Antibody Recognition of an S1 RNA-Binding Domain Protein: A Case Study

Target, the S1 RNA-binding domain-containing protein from Nannocystis: MSEDTSLSVARADLIGERVLARVTRVEHYGLYLRHEDIAILVLIPDVSLEPIDLRARYRVGDEVEVRIVRYVAEHGLFKGSLVA

Starting binder, an antibody Fv with each chain numbered sequentially: VH: EVQLQQSGPELVQPGASVKISCKTSGYTFTRYAMHWVKQSHGKSLEWIGGIIVKNGKTSYKQSFKDKATLTVDKSSSTAYMELNSLTSEDSAVYYCATHDFDYWGQGTLVTVSA VL: DILLTQSPAILSVSPGERVSFSCRASQSVYKGLHWFQQRINGSPRLLIEYAFLHGSGIPSRFSGSGSGTDFTLTINSVESEDIADYYCQQRQYKPFTFGSGTKLEIK

The predicted pose of the binder on its target:
């Protein structure tokens, strides 16, 4: 029961889907996003294939469309992509 | 399942050129970049360069700018690397690797004869 | 170019022991440091990306830590299948560079 909350069947069905998510944190290496109760990390190569300064382009609260790629259980988050 | 299948080993003479292929399957080839990496015998890995498949834009390590040429064929989902003016220092295993380096080809051995 | 210095060149441990691999960058790469495993006759396999994030299908016994210039890969209980060469890579700045590797041996 509790061990399925971060990897529930309902959450696993998001893999491959595009969702609308809000930026919660901007790091040099990636964007942290939230969609409902899931945390998503989009690493900088998955934000743009071209060079980009994330802190110049994104602010907390921005909404972005992100494709859910896979779940990373060790960190309780999904990996996402803006280029996929 | 993502797969990167590289062309077979090459035995070539100094001064020749070789073109290595990397055929991809299991993902949308045009959405990503492709990287190429050199591994000399028993030694570390060296990034050669990368190509953005959608627009063909390339980026090279400076030492490879006049050695390697990266291209793609979108219709066959295949990436290519051509190495020119081969010398014995070019003998190595060459890998293609996906956008975030999470999938690699099996490697292509290039041996430049003395 | 950013030099990545891996130490030691060889680690020799017994099964079940904890082992740590060190990678030092010549300048800050923030969290842009990644770890690969390469078994004999194999292609590199991504273990850890961005210092901490597990790659696809990577066992939980592997972990990564660090930021800036000092990075560590840890195997908390070494298994015989972990015999391999281990490389760090930075992708913060082009050209991307790799460390010279650490060979893991099992006694």
């Amino acid at each position: 029961m509790s061990e399925d909350t971060s990897l529930s069947v309902a959450r696993a069905d998001l893999i491959g889907e595009r969702v609308l998510a809000r930026v919660t944190r901007v790091e040099h290496y990636g964007l942290y996003l939230r969609h409902e109760d899931i945390a998503i990390l989009v690493l900088i190569p998955d934000v743009s294939l071209e060079p980009i300064d994330l802190r110049a382009r994104y602010r907390v609260g921005d909404e972005v469309e992100v494709r859910i790629v896979r779940y990373v259980a060790e960190h309780g988050l999904f990996k996402g992509s803006l280029v996929a | 399942e993502v797969q990167l299948q590289q062309s077979g080993p090459e035995l070539v003479q100094p001064g020749a050129s070789v073109k290595i292929s990397c055929k991809t399957s299991g993902y949308t080839f045009t959405r990503y970049a492709m990287h190429w990496v050199k591994q000399s015998h028993g030694k570390s890995l060296e990034w050669i360069g990368g190509i953005i498949v959608k627009n063909g834009k390339t980026s090279y390590k400076q030492s490879f700018k006049d050695k390697a040429t990266l291209t793609v064929d979108k219709s066959s989902s295949t990436a290519y690397m051509e190495l020119n003016s081969l010398t014995s220092e070019d003998s190595a295993v060459y890998y293609c690797a996906t956008h975030d380096f999470d999938y690699w080809g099996q490697g292509t051995l290039v041996t430049v004869s003395a | 170019d950013i030099l990545l210095t891996q130490s030691p060149a060889i680690l020799s441990v017994s099964p079940g022991e904890r082992v740590s691999f060190s990678c030092r960058a010549s300048q800050s790469v923030y969290k842009g440091l990644h770890w690969f495993q390469q078994r004999i006759n194999g292609s590199p396999r991504l273990l850890i990306e961005y210092a901490f994030l597990h790659g696809s299908g990577i066992p939980s016994r592997f972990s990564g830590s660090g930021s800036g210039t000092d990075f560590t890969l840890t195997i908390n209980s070494v298994e015989s299948e972990d015999i391999a060469d281990y490389y760090c890579q930075q992708r913060q700045y082009k050209p991307f560079t790799f460390g010279s590797g650490t060979k893991l041996e099992i006694k």

All structures and binding outcomes described here were computed, not measured, and would need confirmation by experiment.

1. The heavy-chain R31->S candidate showed improved predicted binding to the target compared with the starting design. R31, in CDR-H1, had packed against target A84 but had also placed its positive charge near two target arginines, R18 and R67. S31 made only light contact with target L49 and V83, while neighboring heavy-chain Y32 gained packing on V83. Relief from the repulsion between like charges probably accounted for the gain. The mutation was kept, and this became the best design so far.

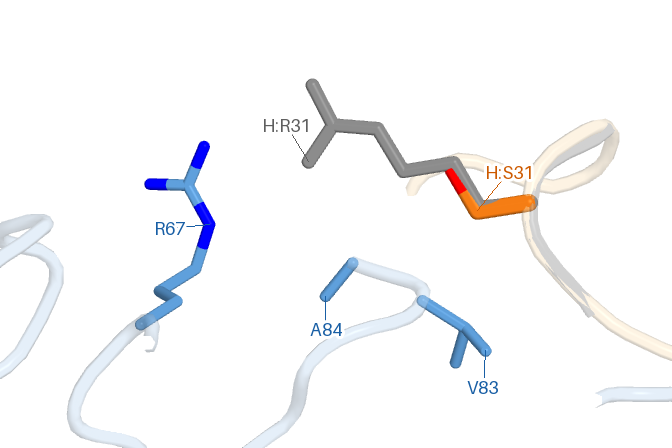
Heavy-chain R31->S, with the old side chain in gray, the new one in orange and target residues R67, V83 and A84 in blue. Only one of the repeated predictions is pictured each time, with dashes for its possible hydrogen bonds; the text follows the consensus of the predictions, so the two can differ.

2. It seems that the light-chain G55->D candidate was predicted to bind the target less strongly than the best design so far. G55, in CDR-L2, had only grazed target R70. D55 formed a salt bridge with that arginine, a sensible pairing of opposite charges, yet neighboring light-chain H54 lost its hydrogen bond to target H75. The new side chain may have disturbed the loop by more than the added ion pair was worth. The mutation was dropped.

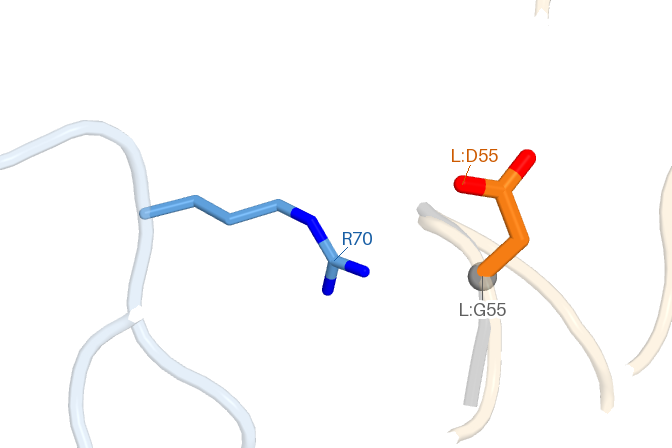
Light-chain G55->D beside target residue R70.

3. Predicted binding with light-chain E49->Y worsened greatly. E49 is a framework residue next to CDR-L2. In the best design so far it packed on target L43 and formed salt bridges with target R70 and K79. With tyrosine in its place, the modelling did not settle on a reliable arrangement, so no replacement contacts can be described. The likeliest reason is that tyrosine has no negative charge to offer two basic residues. E49 was retained.

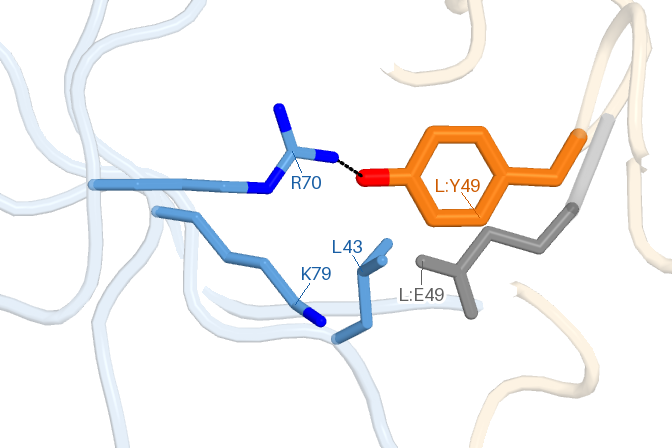
Light-chain E49->Y with target residues L43, R70 and K79.

4. Swapped into the best design so far, the heavy-chain H99->D mutation was predicted to impair binding to the target severely. H99, in CDR-H3, had used its side chain to hydrogen-bond with the backbone of target P45, and it also packed on P45 and L49. The aspartate version gave no dependable model of the complex. An acid is a poor substitute for histidine's ring against two nonpolar residues, and target D46 nearby would probably not welcome a negative charge. H99 stayed.

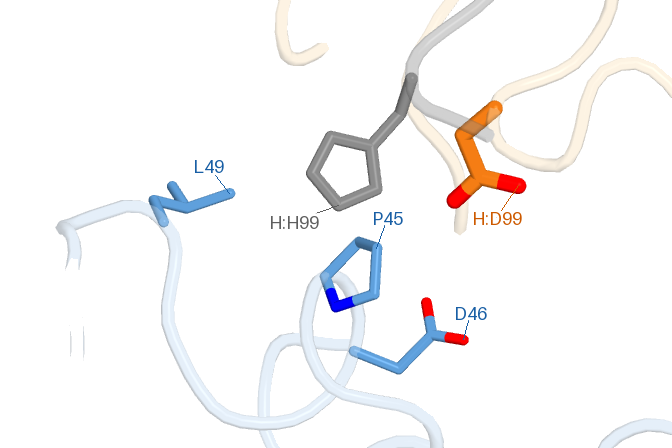
Heavy-chain H99->D with target residues P45, D46 and L49.

5. For predicted binding to the target, light-chain G55->S was detrimental. Serine at this CDR-L2 position did no more than glycine had done, making a marginal contact with target R70. The differences lay elsewhere: heavy-chain Y32 no longer packed on target V83, and light-chain L53 no longer packed on target L41. Even a small side chain at position 55 may have shifted the fit of its surroundings. The mutation was not carried forward.

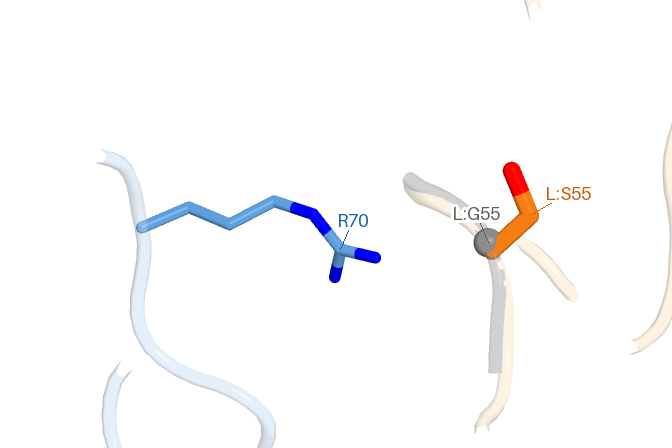
Light-chain G55->S beside target residue R70.

6. The thing to know about heavy-chain D100->Y is that it was predicted to weaken the interaction with the target greatly. D100, in CDR-H3, had formed a salt bridge with target K79 while sitting uncomfortably close to the like charge of target D46. Y100 packed on P45 and D46 and hydrogen-bonded to D46, but the ion pair with K79 was gone. Light-chain Y50 also lost its packing on I44, and light-chain H54 its hydrogen bond to H75. The new contacts apparently did not repay these losses. D100 was kept.

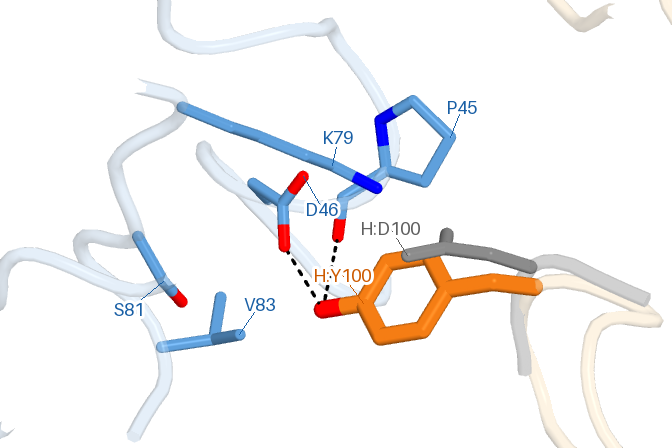
Heavy-chain D100->Y with target residues P45, D46, K79, S81 and V83.

7. The heavy-chain S31->K candidate showed much reduced predicted binding to the target. This mutation returned a positive charge to the CDR-H1 position where serine had replaced arginine. K31 packed on target A84, as the original arginine had, and again lay near target R18 and R67. Heavy-chain Y32 lost its packing on V83, and light-chain L53 its packing on L43. Repulsion between like charges is the probable cause, in keeping with the first candidate. S31 remained in the best design so far.

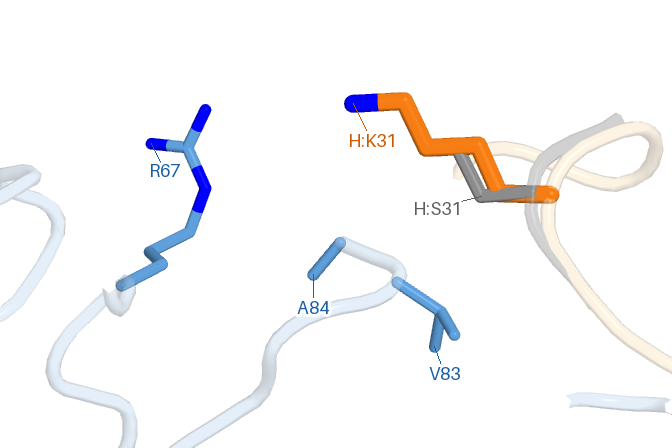
Heavy-chain S31->K with target residues R67, V83 and A84.

8. It seems that the light-chain G55->T candidate was predicted to bind the target far less strongly than the best design so far. T55 made the same glancing contact with target R70 as G55, while light-chain L53 lost its packing on target L41. The contacts alone do not account for so large a drop, though threonine's extra bulk in CDR-L2 may have been hard to accommodate. Glycine was retained.

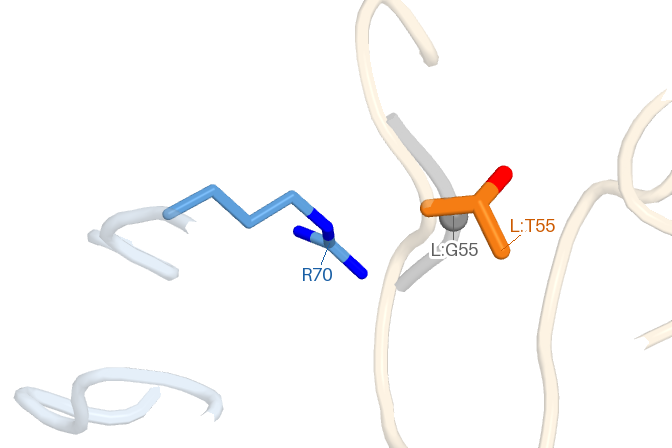
Light-chain G55->T beside target residue R70.

9. Predicted binding with light-chain L53->S worsened greatly. L53, in CDR-L2, had packed on target L41, L43, V72 and H75, a largely nonpolar patch formed mostly by strand residues. With serine, the modelling produced no arrangement worth trusting. Serine is small and polar, so it probably could not fill the space or supply the greasy contact that leucine had provided. The mutation was rejected.

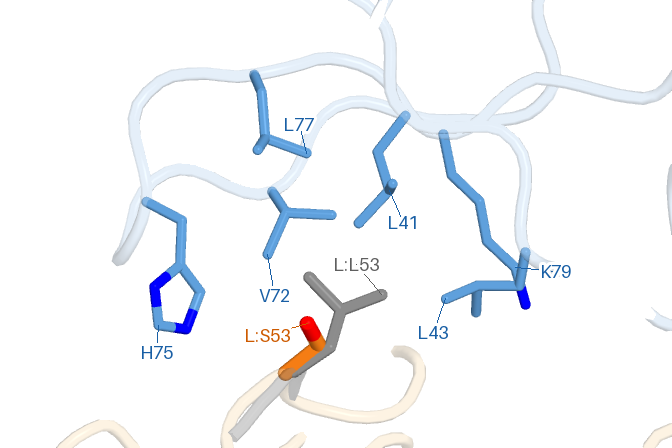
Light-chain L53->S, laid onto the earlier design's pose, with target residues L41, L43, V72, H75, L77 and K79.

10. Swapped into the best design so far, the light-chain F52->R mutation was predicted to impair binding to the target severely. F52, in CDR-L2, had packed its ring on target Y29 and H75, and its backbone had hydrogen-bonded to H75. No well-defined complex emerged with arginine. A long, charged side chain is probably a poor replacement for an aromatic ring that rests between two other rings. F52 was kept.

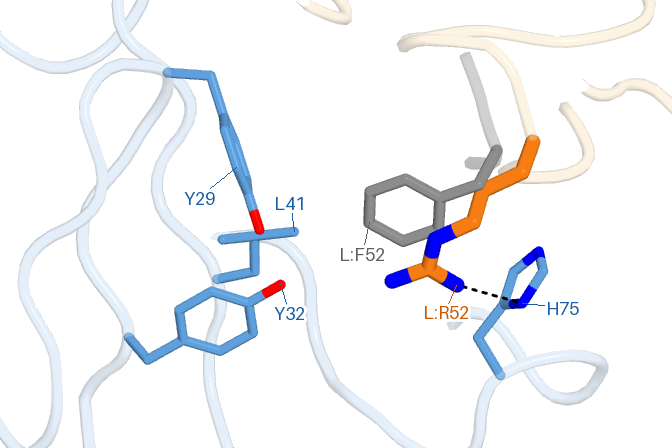
Light-chain F52->R with target residues Y29, Y32, L41 and H75.

11. For predicted binding to the target, light-chain H54->P was beneficial. H54, in CDR-L2, had hydrogen-bonded to target R70 through its backbone, packed on E74 and hydrogen-bonded to H75. P54 kept the backbone bond and the E74 contact, gave up the bond to H75, and added packing on V72. Elsewhere, light-chain R91 gained packing on P45, while light-chain L53 lost its contact with H75. Proline's nonpolar side chain probably suited V72 better than histidine's polar one. The mutation was adopted, giving a new best design so far.

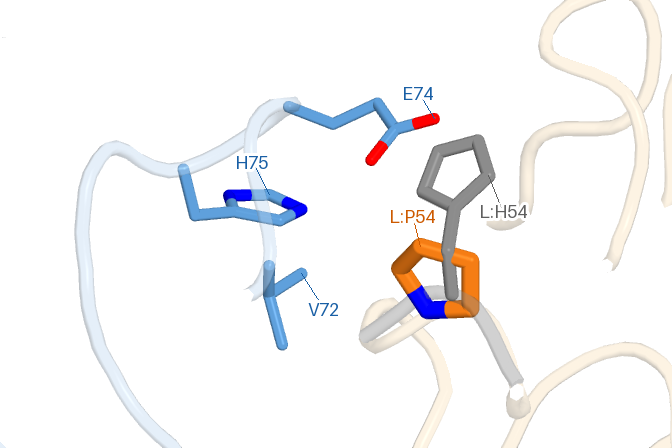
Light-chain H54->P with target residues V72, E74 and H75.

12. The thing to know about heavy-chain I52->M is that it was predicted to weaken the interaction with the target. I52, in CDR-H2, had packed on target L49. M52 kept that contact and reached E50 as well, but light-chain R91 no longer packed on P45. The direct contacts therefore do not explain the result. Both side chains are nonpolar, and methionine's greater flexibility may have carried a cost. Isoleucine stayed.

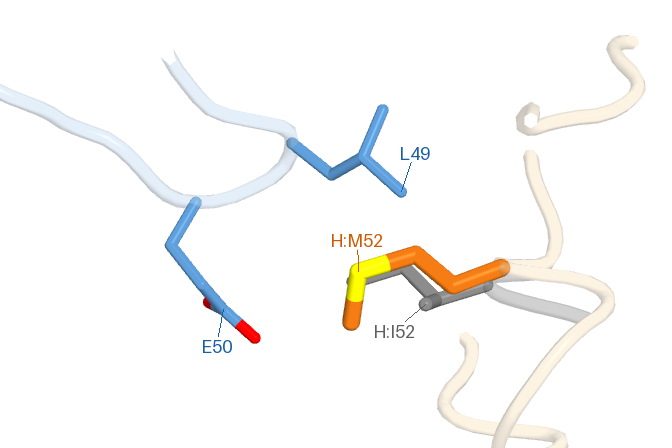
Heavy-chain I52->M with target residues L49 and E50.

13. The light-chain Q92->E candidate showed improved predicted binding to the target. Q92, in CDR-L3, had made only slight contact with target H28, a loop residue; E92 formed a hydrogen bond with it. This came despite two losses elsewhere: heavy-chain H99's hydrogen bond to the P45 backbone and light-chain R91's packing on P45. A negatively charged partner probably suited histidine, which can carry a positive charge. The mutation was carried forward into a new best design so far.

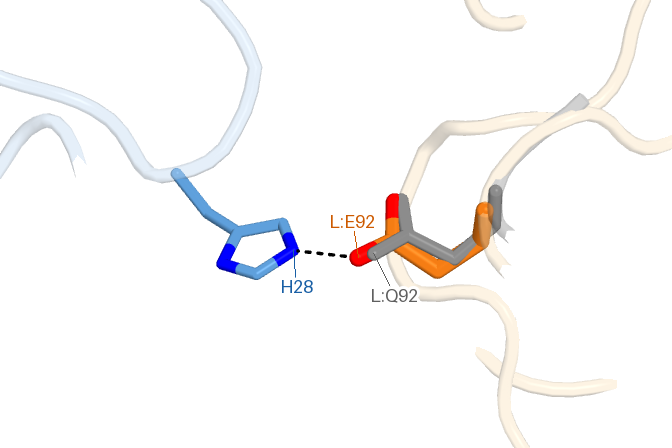
Light-chain Q92->E beside target residue H28.

14. It seems that the heavy-chain G56->D candidate was predicted to bind the target about as strongly as the best design so far. Neither G56 nor D56, in CDR-H2, made a lasting contact with the target. Heavy-chain H99 regained its hydrogen bond to the P45 backbone, while heavy-chain I52 lost its packing on E50. A side chain that does not reach the target would be expected to matter little. With no predicted gain, the mutation was not adopted.

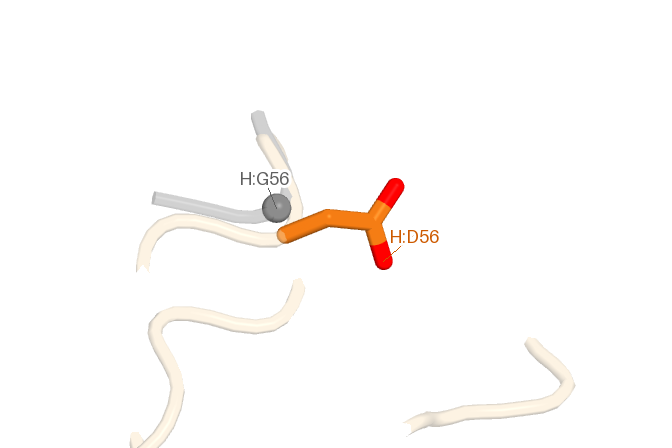
Heavy-chain G56->D, with no target residue close enough to be drawn.

15. Predicted binding with light-chain F52->Y worsened greatly. This was a far gentler mutation than arginine at the same CDR-L2 position, since tyrosine keeps the aromatic ring that had packed on target Y29 and H75 and adds only a hydroxyl group. Even so, the model of the complex was not reliable. There are no new contacts to explain the drop, but a polar group may be unwelcome here, which would fit both replacements. Phenylalanine was retained.

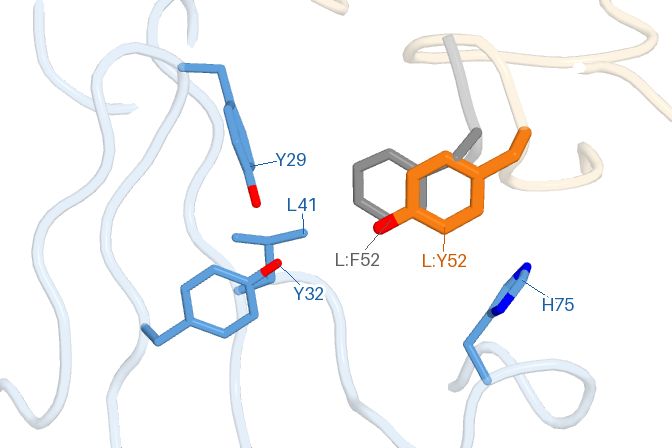
Light-chain F52->Y with target residues Y29, Y32, L41 and H75.

16. Swapped into the best design so far, the light-chain E92->R mutation was predicted to impair binding to the target. E92 had hydrogen-bonded to target H28 from CDR-L3, whereas R92 made no lasting contact. Heavy-chain H99 regained its bond to the P45 backbone, but heavy-chain I52 lost its packing on E50. Arginine's positive charge was probably a poor match for histidine. E92 stayed.

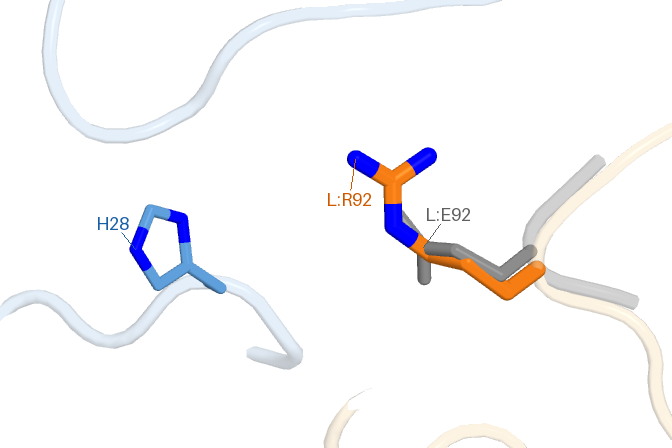
Light-chain E92->R beside target residue H28.

17. For predicted binding to the target, light-chain E92->L was strongly detrimental. Leucine gave up the hydrogen bond to target H28 and packed instead on Y29, L43 and I44. That looked like ample nonpolar contact, but it came with losses: heavy-chain Y32 from V83, light-chain F52 from Y29, and light-chain L53 from L41. A greasy side chain at this CDR-L3 position may have displaced better-placed neighbors. The mutation was dropped.

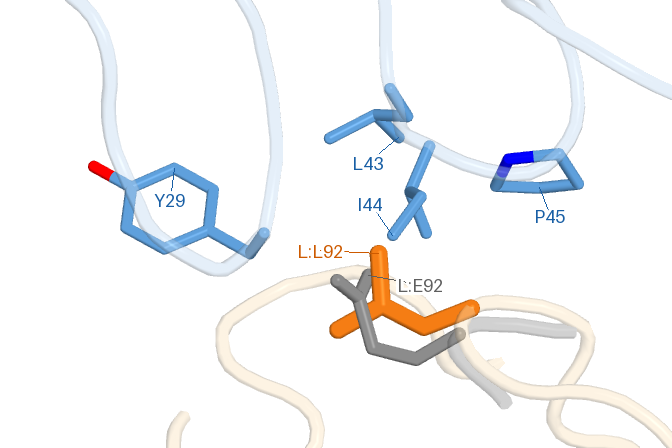
Light-chain E92->L, with the old binder laid onto the new pose and target residues Y29, L43, I44 and P45.

18. The thing to know about light-chain G55->R is that it was predicted to weaken the interaction with the target greatly. R55 brought a positive charge close to target R70 and K79, where glycine had barely made contact. Heavy-chain N55 gained a hydrogen bond to E50, and heavy-chain D100 moved away from the like charge of D46, but heavy-chain Y32 lost V83 and light-chain F52 lost Y29. Repulsion between like charges probably added to the difficulty of placing any side chain here. Glycine was kept.

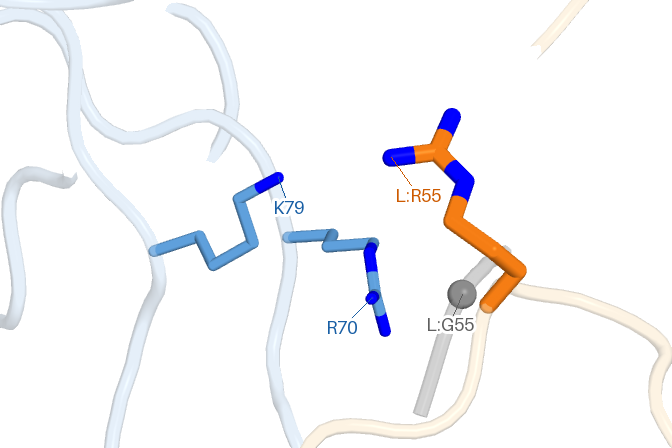
Light-chain G55->R with target residues R70 and K79.

The overall best was the design carrying heavy-chain R31->S, light-chain H54->P and light-chain Q92->E, predicted to bind far better than the starting design: VH: EVQLQQSGPELVQPGASVKISCKTSGYTFTSYAMHWVKQSHGKSLEWIGGIIVKNGKTSYKQSFKDKATLTVDKSSSTAYMELNSLTSEDSAVYYCATHDFDYWGQGTLVTVSA VL: DILLTQSPAILSVSPGERVSFSCRASQSVYKGLHWFQQRINGSPRLLIEYAFLPGSGIPSRFSGSGSGTDFTLTINSVESEDIADYYCQQREYKPFTFGSGTKLEIK

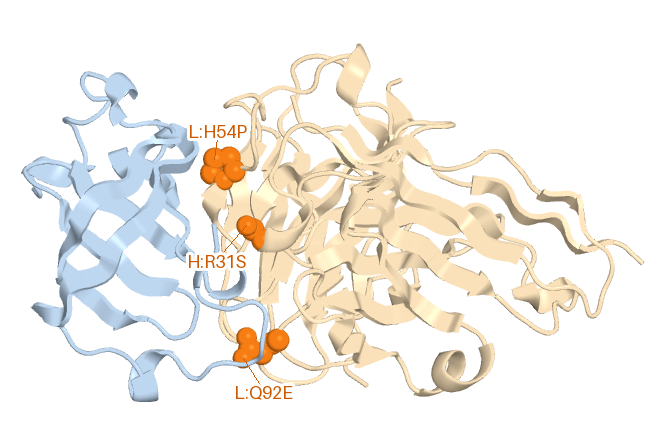
The whole final complex, with the target in pale blue, the binder in pale orange and the side chains that differ from the start as orange spheres.

What this target wants from a binder, as far as the predictions show, is a greasy light-chain center flanked by well-placed charges. In CDR-L2, they favor phenylalanine at position 52, against target Y29 and H75, and leucine at 53, against L41, L43, V72 and H75; polar replacements at either position fared much worse. Proline is favored at 54, beside V72 and E74. Position 55 is best left as glycine, since aspartate, serine, threonine and arginine all lowered predicted binding, even where a salt bridge formed.

Charge should answer charge. Light-chain E49 faces basic R70 and K79, and light-chain E92 suits H28 better than glutamine, arginine or leucine did. Near target R18 and R67, heavy-chain position 31 favors a small neutral serine over arginine or lysine. On the heavy chain, the predictions also favor keeping I52 against L49, H99 against P45 and L49, and D100 near K79, although each was tested with only one replacement, and D100's salt bridge was absent from the final model. Position 56 appears tolerant, at least of aspartate.

The main things to avoid are positive charge beside the target's basic residues, polar groups in the nonpolar patch, and added bulk at light-chain G55.